The exposed edge of a beta strand asks two things of a binder. Its backbone amides and carbonyls need hydrogen-bonding partners in the right register, while its side chains, here a mixture of greasy and positively charged groups, need suitable neighbors. Such an edge dominates this site on a DUF4177 domain-containing protein from Hoylesella, and the binder is a nanobody. Every structure and binding outcome described here is computed, and none has been measured.

Target sequence: MQQKVITIAKRFQAVDQYYLNLDSITKDINDKGWIIKQIISTSFEHQPFGQEARYPVLAVTLLIEHP

Starting nanobody, numbered sequentially along the chain: DVQLVESGGGLVQAGGSLRLSCAASGFTFGKANMYWGRQAPGKGREWVSGISSSGSKTAYASSVKGRFTISRDNAKNTLYLQMNNLKPEDTALYYCVKQDTDDDDDDDDGIYLFYWGQGTQVTVSS

Here is the predicted structure of the unmutated complex.
Amino acid sequence: MQQKVITIAKRFQAVDQYYLNLDSITKDINDKGWIIKQIISTSFEHQPFGQEARYPVLAVTLLIEHP
Amino acid sequence: DVQLVESGGGLVQAGGSLRLSCAASGFTFGKANMYWGRQAPGKGREWVSGISSSGSKTAYASSVKGRFTISRDNAKNTLYLQMNNLKPEDTALYYCVKQDTDDDDDDDDGIYLFYWGQGTQVTVSS
């Protein structure tokens, strides 16, 4: 039994609708044998590294587990 | 398998200093952008500092700029955070964070993956 914490972040551009579709991400996690145990946090925040951001970054931090 | 092991946390009085280390394995450290993140009690995780794979570019959250210094030693696969002039609001669990640098190349949709370590506790008493 292993657990990991990951963050999936989307950087938007001026014309984007601000959403993140989790369906494909969830499927990919499950296909690799991991289960999402908890959504630790969600946020809009500046880019963690790199250029100054004019638009928010939507980030989802997950606790995942491999039985 | 990516492993990130933080150390160097502890209890320190306001105005004091600590140096955090993160031992990295399971990937090519010298090709990865690395970060420090933190989570204060009752708050979400936040970005603290970042450093490019070569170490040539660094960035800091405004709340720590001028007090914290990120560095890396690619020969030792180690990431560092020097924290000076610590304040009670710096109290948090501090995490080493690896950006996924691979060829998923998904700049098309702007999605990035980050892997977090288990953290080392820093407690700053007033």

In the starting model, the end of the CDR3 loop runs antiparallel to the target strand. Binder G110, Y112, F114 and framework W116 make backbone hydrogen bonds with target R11, A9, T7 and V5, respectively. Between them, binder I111, L113 and Y115 rest against target K10, I8 and I6. Elsewhere, binder Y35 and W47 meet target F49, and binder D1 forms a salt bridge with target K4. Each mutant is made from, and compared with, the best design so far, called the working design.

The first mutant combines Y35->R in CDR1 with Y112->L in CDR3, and is expected to be a stronger binder. Arginine keeps the contact with target F49, plausibly because its flat, charged end suits an aromatic ring. Leucine gives up tyrosine's hydrogen bond and packing with target R11, but keeps the backbone pairing and settles against target A9. Either edit could supply the gain, and both enter the working design.

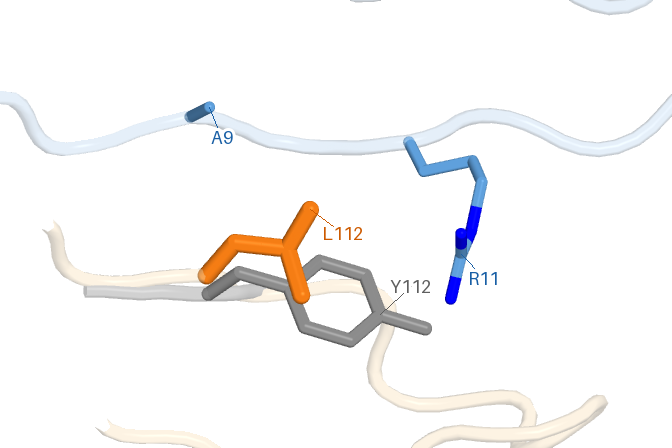
Y112->L beside target A9 and R11, with the old side chain gray, the new one orange and target residues blue. The close-ups each come from a single predicted structure, whose polar contacts are dashed; the text goes by what most predictions agree on, which may be fewer bonds.

Together, D109->N, L112->Y and L113->I are predicted to be tolerated, with little net change. Positions 109 and 112 keep their backbone hydrogen bonds to target K10 and A9. Tyrosine loses leucine's packing with A9, and I113 leaves target I8 and only grazes T7. The pairing apparently survives some loss of side-chain contact, but the working design stays as it is.

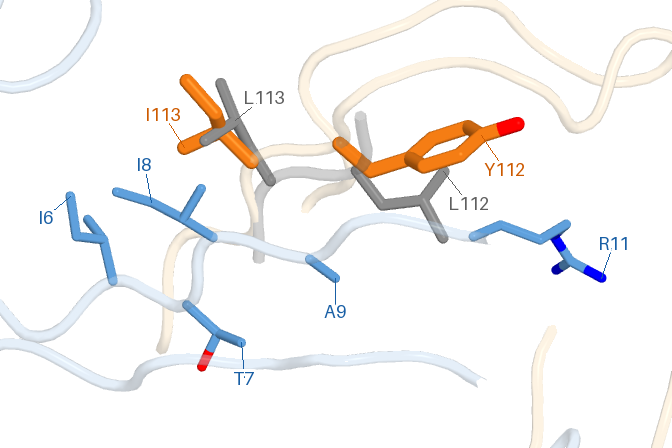
L112->Y and L113->I with target I6, T7, I8, A9 and R11.

With D108->G, D109->N and L112->Y, the nanobody is less likely to bind, by the model. Positions 109 and 112 behave as in the preceding mutant, and neither residue at 108 holds a steady contact. The contacts leave the decline unexplained, though glycine might loosen the loop. The edits are dropped.

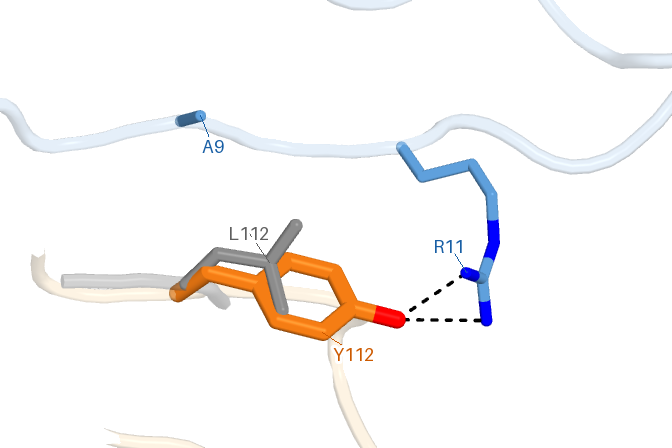
L112->Y near target A9 and R11.

The set L112->P, F114->M and Y115->G is predicted to be severely damaging. The model no longer places the binder with confidence, so any explanation rests on chemistry. Proline lacks the amide hydrogen that position 112 can offer target A9, methionine replaces the ring lying on target T7, and glycine leaves no side chain for target I6.

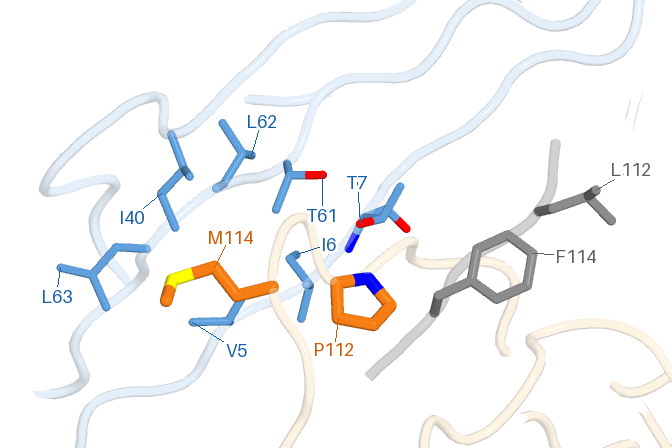
L112->P and F114->M, overlaid on the working design's pose, with target V5, I6, T7, I40, T61, L62 and L63.

The mutant carrying G110->P, L112->Y and L113->I is favored by the calculation. Proline keeps the backbone bond to target R11, presumably through its carbonyl, and adds contact with R11 and Q13. Neighboring binder D109 now reaches target F12 and hydrogen-bonds to the backbone of Q13. The other two edits behave as they did in the neutral second mutant, which points toward proline, though it is not tested alone. Its ring may steady the loop where the paired strand begins. All three edits are carried forward.

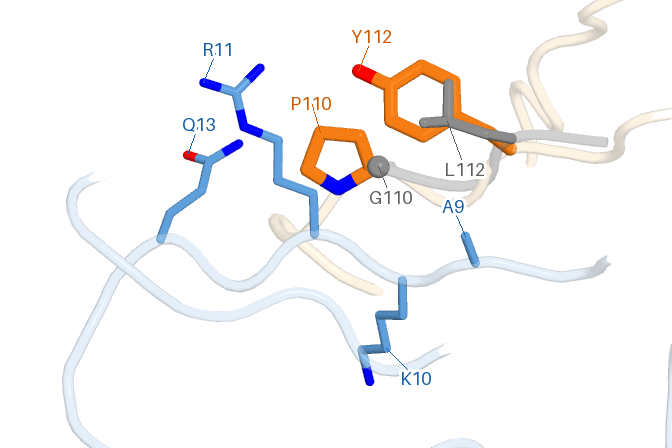
G110->P and L112->Y alongside target A9, K10, R11 and Q13.

Pairing R35->Y with P110->G gives what is expected to be a much weaker binder. Glycine keeps the backbone bond to target R11 but loses proline's packing, and binder D109 slips off target K10 and F12. Y35 still meets target F49, while binder A59 loses it. A new contact between binder I111 and target L20 evidently does not compensate, so R35 and P110 stay.

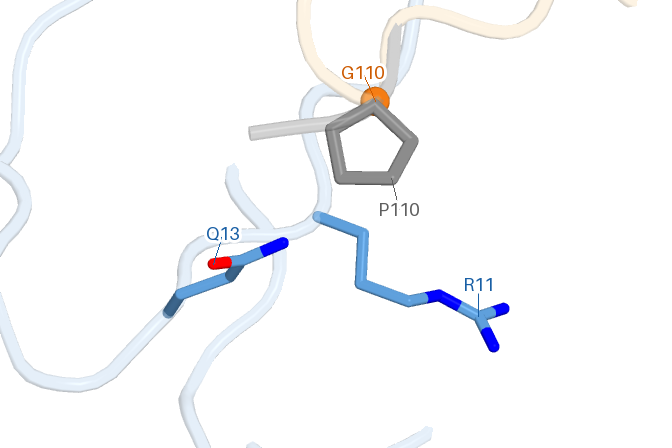
P110->G next to target R11 and Q13.

When A32->V accompanies R35->Y and P110->G, the result is again strongly disfavored by the calculation. Position 32 in CDR1 makes no lasting contact as either residue, and Y35 now loses its hold on target F49. Binder I111 reaches target L20 and I25, but D109 trades its contacts with target K10, F12 and Q13 for a backbone bond to K10. These two mutants support R35 and P110 as a pair without separating their contributions.

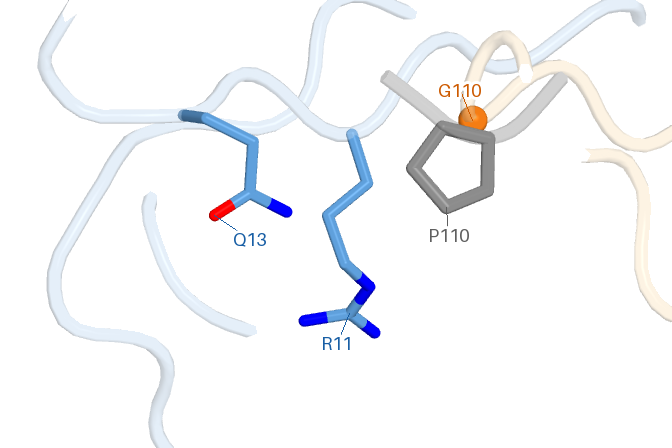
P110->G with target R11 and Q13, in the mutant that also carries A32->V.

Along the paired strand, I111->L, I113->T and F114->V make binding far less likely, by the model. Locally little looks amiss: L111 stays on target K10, T113 touches I6 and I8, and V114 remains paired with T7. However, binder D109 and P110 lose target Q13, and D109 also loses F12. Reshaping the strand may shift the loop ahead of it, and the mutant is set aside.

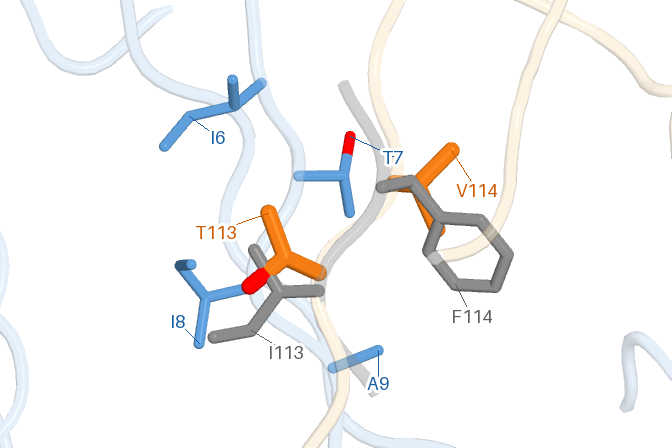
F114->V and I113->T opposite target I6, T7, I8 and A9.

The combination of S54->D, D108->G and D109->N is predicted to be advantageous. The contacts do not show why. Position 54 in CDR2 has no stable contact, 108 still only brushes target Q13, and N109 keeps aspartate's contacts with K10, F12 and Q13. Removing two charges from an aspartate-rich loop may ease repulsion within it. Both CDR3 edits also appeared in the disfavored third mutant, so their value may depend on context, or D54 may supply the gain. All three join the working design.

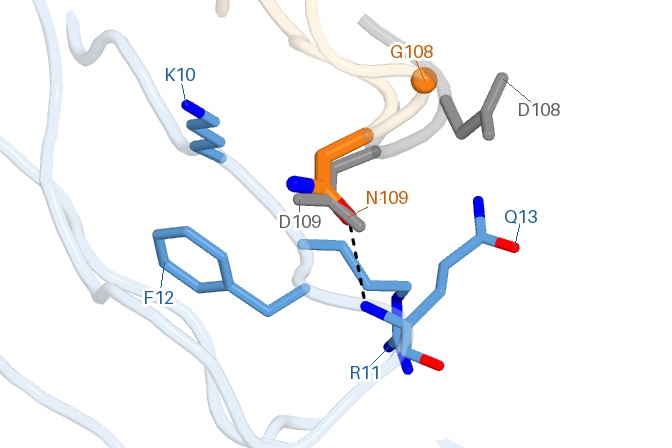
D109->N and D108->G beside target K10, R11, F12 and Q13.

A mutant with I111->V and Y112->W is expected to be a weaker binder. Valine still touches target K10, and the larger tryptophan ring adds packing with A9 and R11. Yet binder N109 lets go of target F12 and Q13, and P110 also leaves Q13. The added surface does not seem to repay those losses, and neither edit is kept.

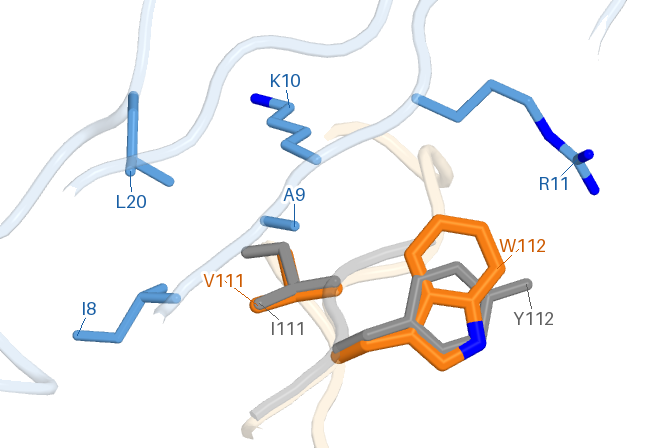
Y112->W and I111->V with target I8, A9, K10, R11 and L20.

The calculation heavily disfavors P110->E together with F114->L. Glutamate forms a salt bridge with target R11 and keeps the backbone bond, but gives up proline's rigidity and its contact with Q13. Leucine stays on target T7, while binder R35 loses F49. An exposed salt bridge competes with water and may be worth little, although the lost ring at 114 could equally be responsible.

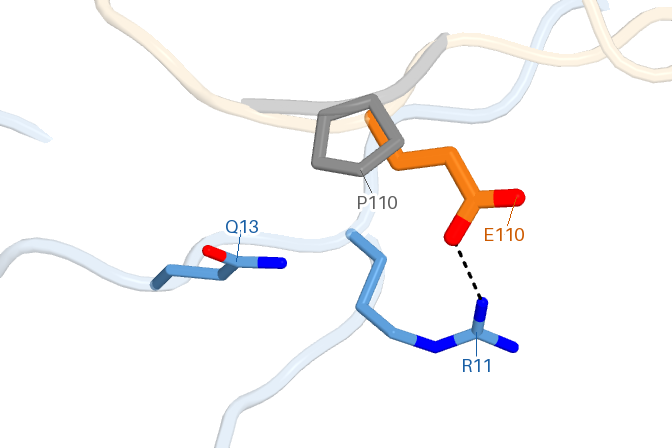
P110->E facing target R11 and Q13.

Introducing D104->S, Y112->M and Y115->F is predicted to be damaging. Serine loses a faint contact with target S24, methionine keeps the pairing with A9 and adds packing there, and phenylalanine covers I6 as tyrosine did. These small differences offer no clear cause, and the working design stands.

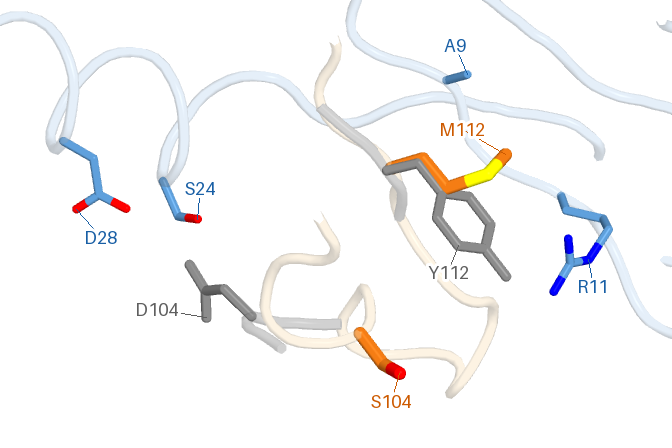
Y112->M and D104->S with target A9, R11, S24 and D28.

With R35->W, D102->N and I111->R, a far weaker binder is expected. The charges look well matched: N102 removes a negative charge near target D28, while R111 forms a salt bridge with D28, hydrogen-bonds to S24 and touches I8. Binder Y112 also gains a hydrogen bond to target R11. However, position 111 abandons target K10, and W35 meets F49 without arginine's charge. Either loss might outweigh the new polar bonds.

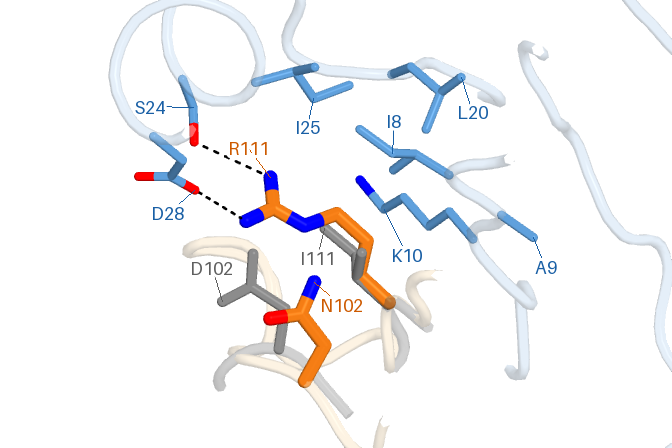
I111->R and D102->N among target I8, A9, K10, L20, S24, I25 and D28.

The edits G108->Q and I111->V leave the nanobody less likely to bind, by the model. Each new residue keeps its predecessor's contact, but binder D107 loses a salt bridge with target K10, and N109 exchanges F12 and Q13 for a hydrogen bond to target D16. Both mutants with V111 pull N109 from F12 and Q13, suggesting that isoleucine's extra carbon helps position the loop.

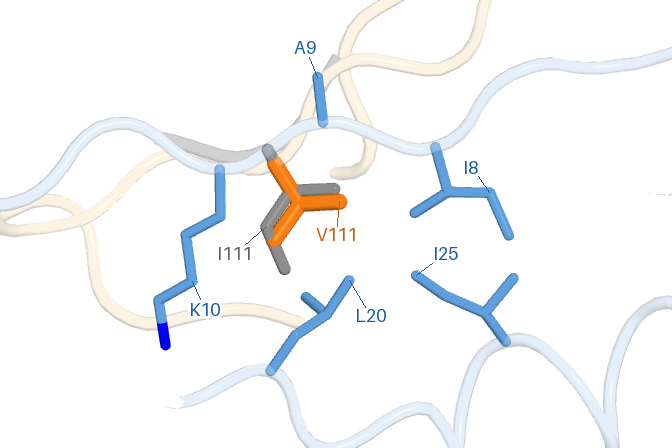
I111->V with target I8, A9, K10, L20 and I25.

Combining G108->H, Y112->F and F114->Q is predicted to be highly damaging. Histidine makes no steady contact, F112 gains packing with target A9 and R11, and Q114 keeps T7 while reaching F49. The contacts do not account for so large a fall. Placing a polar amide where a nonpolar ring sat is one possible cost, and losing glycine's flexibility is another.

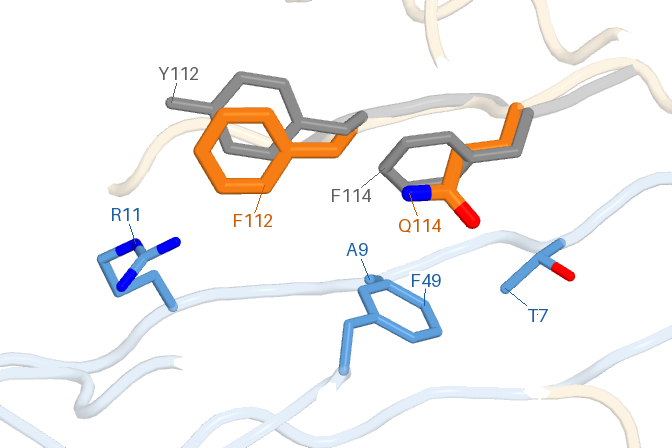
Y112->F and F114->Q near target T7, A9, R11 and F49.

The mutant with G108->T, Y112->H and F114->Y is also expected to bind much more weakly. Pairing with target A9 and T7 persists, and binder I111 gains target L20, but T108 holds no contact. Binder D107, N109 and P110 lose target K10, F12 and Q13, respectively. Branched threonine may resist a turn that glycine permits, though the two ring changes could share the blame.

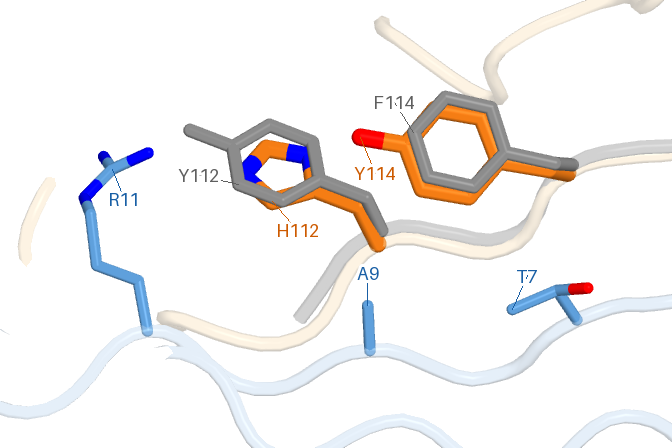
F114->Y and Y112->H opposite target T7, A9 and R11.

Taken together, A59->L, N109->Q and Y115->A are disfavored by the calculation. Leucine in CDR2 maintains contact with target F49. The longer glutamine keeps K10 but loses F12 and Q13, and binder P110 loses both Q13 and its backbone bond to R11. Alanine only skims target V5 and I6, where tyrosine covered I6. The strand appears to loosen at both ends, and the edits are discarded.

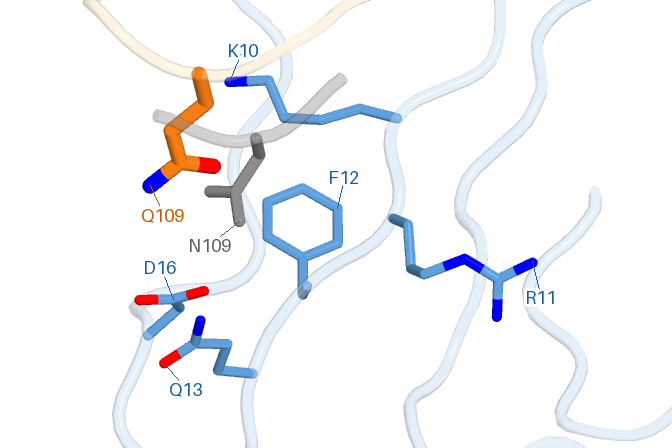
N109->Q with target K10, R11, F12, Q13 and D16.

The pair R35->M and I111->L makes binding much less likely, by the model. Contacts with target F49 and K10 remain, and binder D106 and D107 even gain a salt bridge to target K10 and a hydrogen bond to Y19, respectively. The contacts thus give no explanation. Methionine cannot offer F49 a cation, and leucine favors strand geometry less than isoleucine does, so either could contribute.

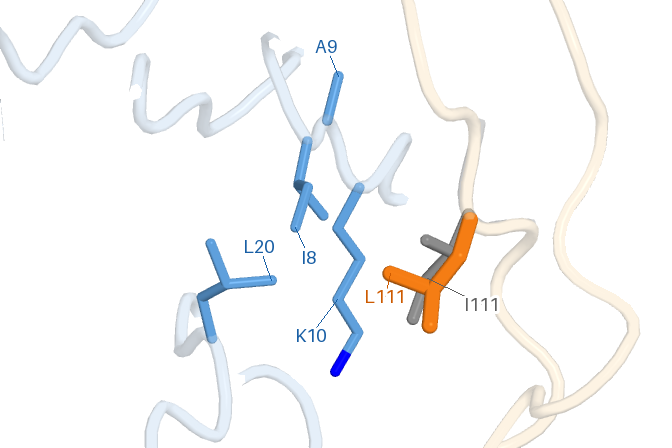
I111->L beside target I8, A9, K10 and L20.

The best design overall is therefore the ninth mutant, which differs from the start by Y35->R, S54->D, D108->G, D109->N, G110->P and L113->I. It is expected to be a far stronger binder than the starting nanobody, and its interface is modelled with confidence.

Final sequence: DVQLVESGGGLVQAGGSLRLSCAASGFTFGKANMRWGRQAPGKGREWVSGISSDGSKTAYASSVKGRFTISRDNAKNTLYLQMNNLKPEDTALYYCVKQDTDDDDDDGNPIYIFYWGQGTQVTVSS

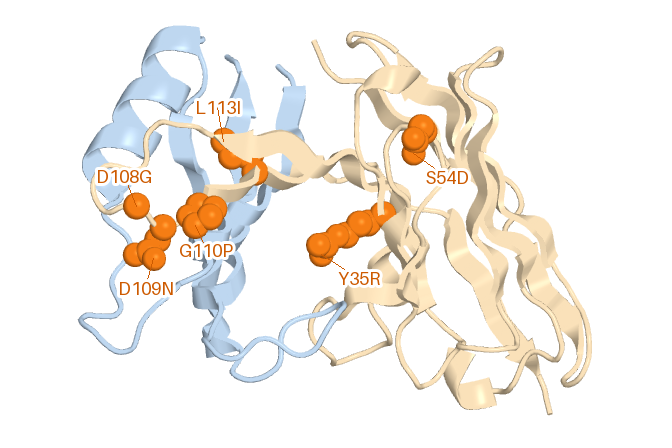
The final complex, with the target pale blue, the binder pale orange and side chains that differ from the start as orange spheres.

For this target, the predictions favor an unbroken strand that pairs binder positions 110, 112, 114 and 116 with target R11, A9, T7 and V5. Along it they favor beta-branched isoleucine at 111 against target K10, and aromatic F114, Y115 and W116 over target T7, I6 and V5. Position 112 accepts tyrosine or leucine, and 113 needs little contact. At the strand's entrance, they favor rigid proline at 110, a short polar residue at 109 to meet target F12 and Q13, and glycine at 108 in that setting, with binder D107 bridging to target K10. Around target F49 they favor arginine at 35, supported by binder W47 and A59.

The predictions argue against proline in the middle of the paired strand, against stripping the ring from 115, and against replacing R35, P110, I111 or F114, even for a new salt bridge. Because the edits come in groups, these preferences are inferences from recurring patterns, and none is established by a single substitution.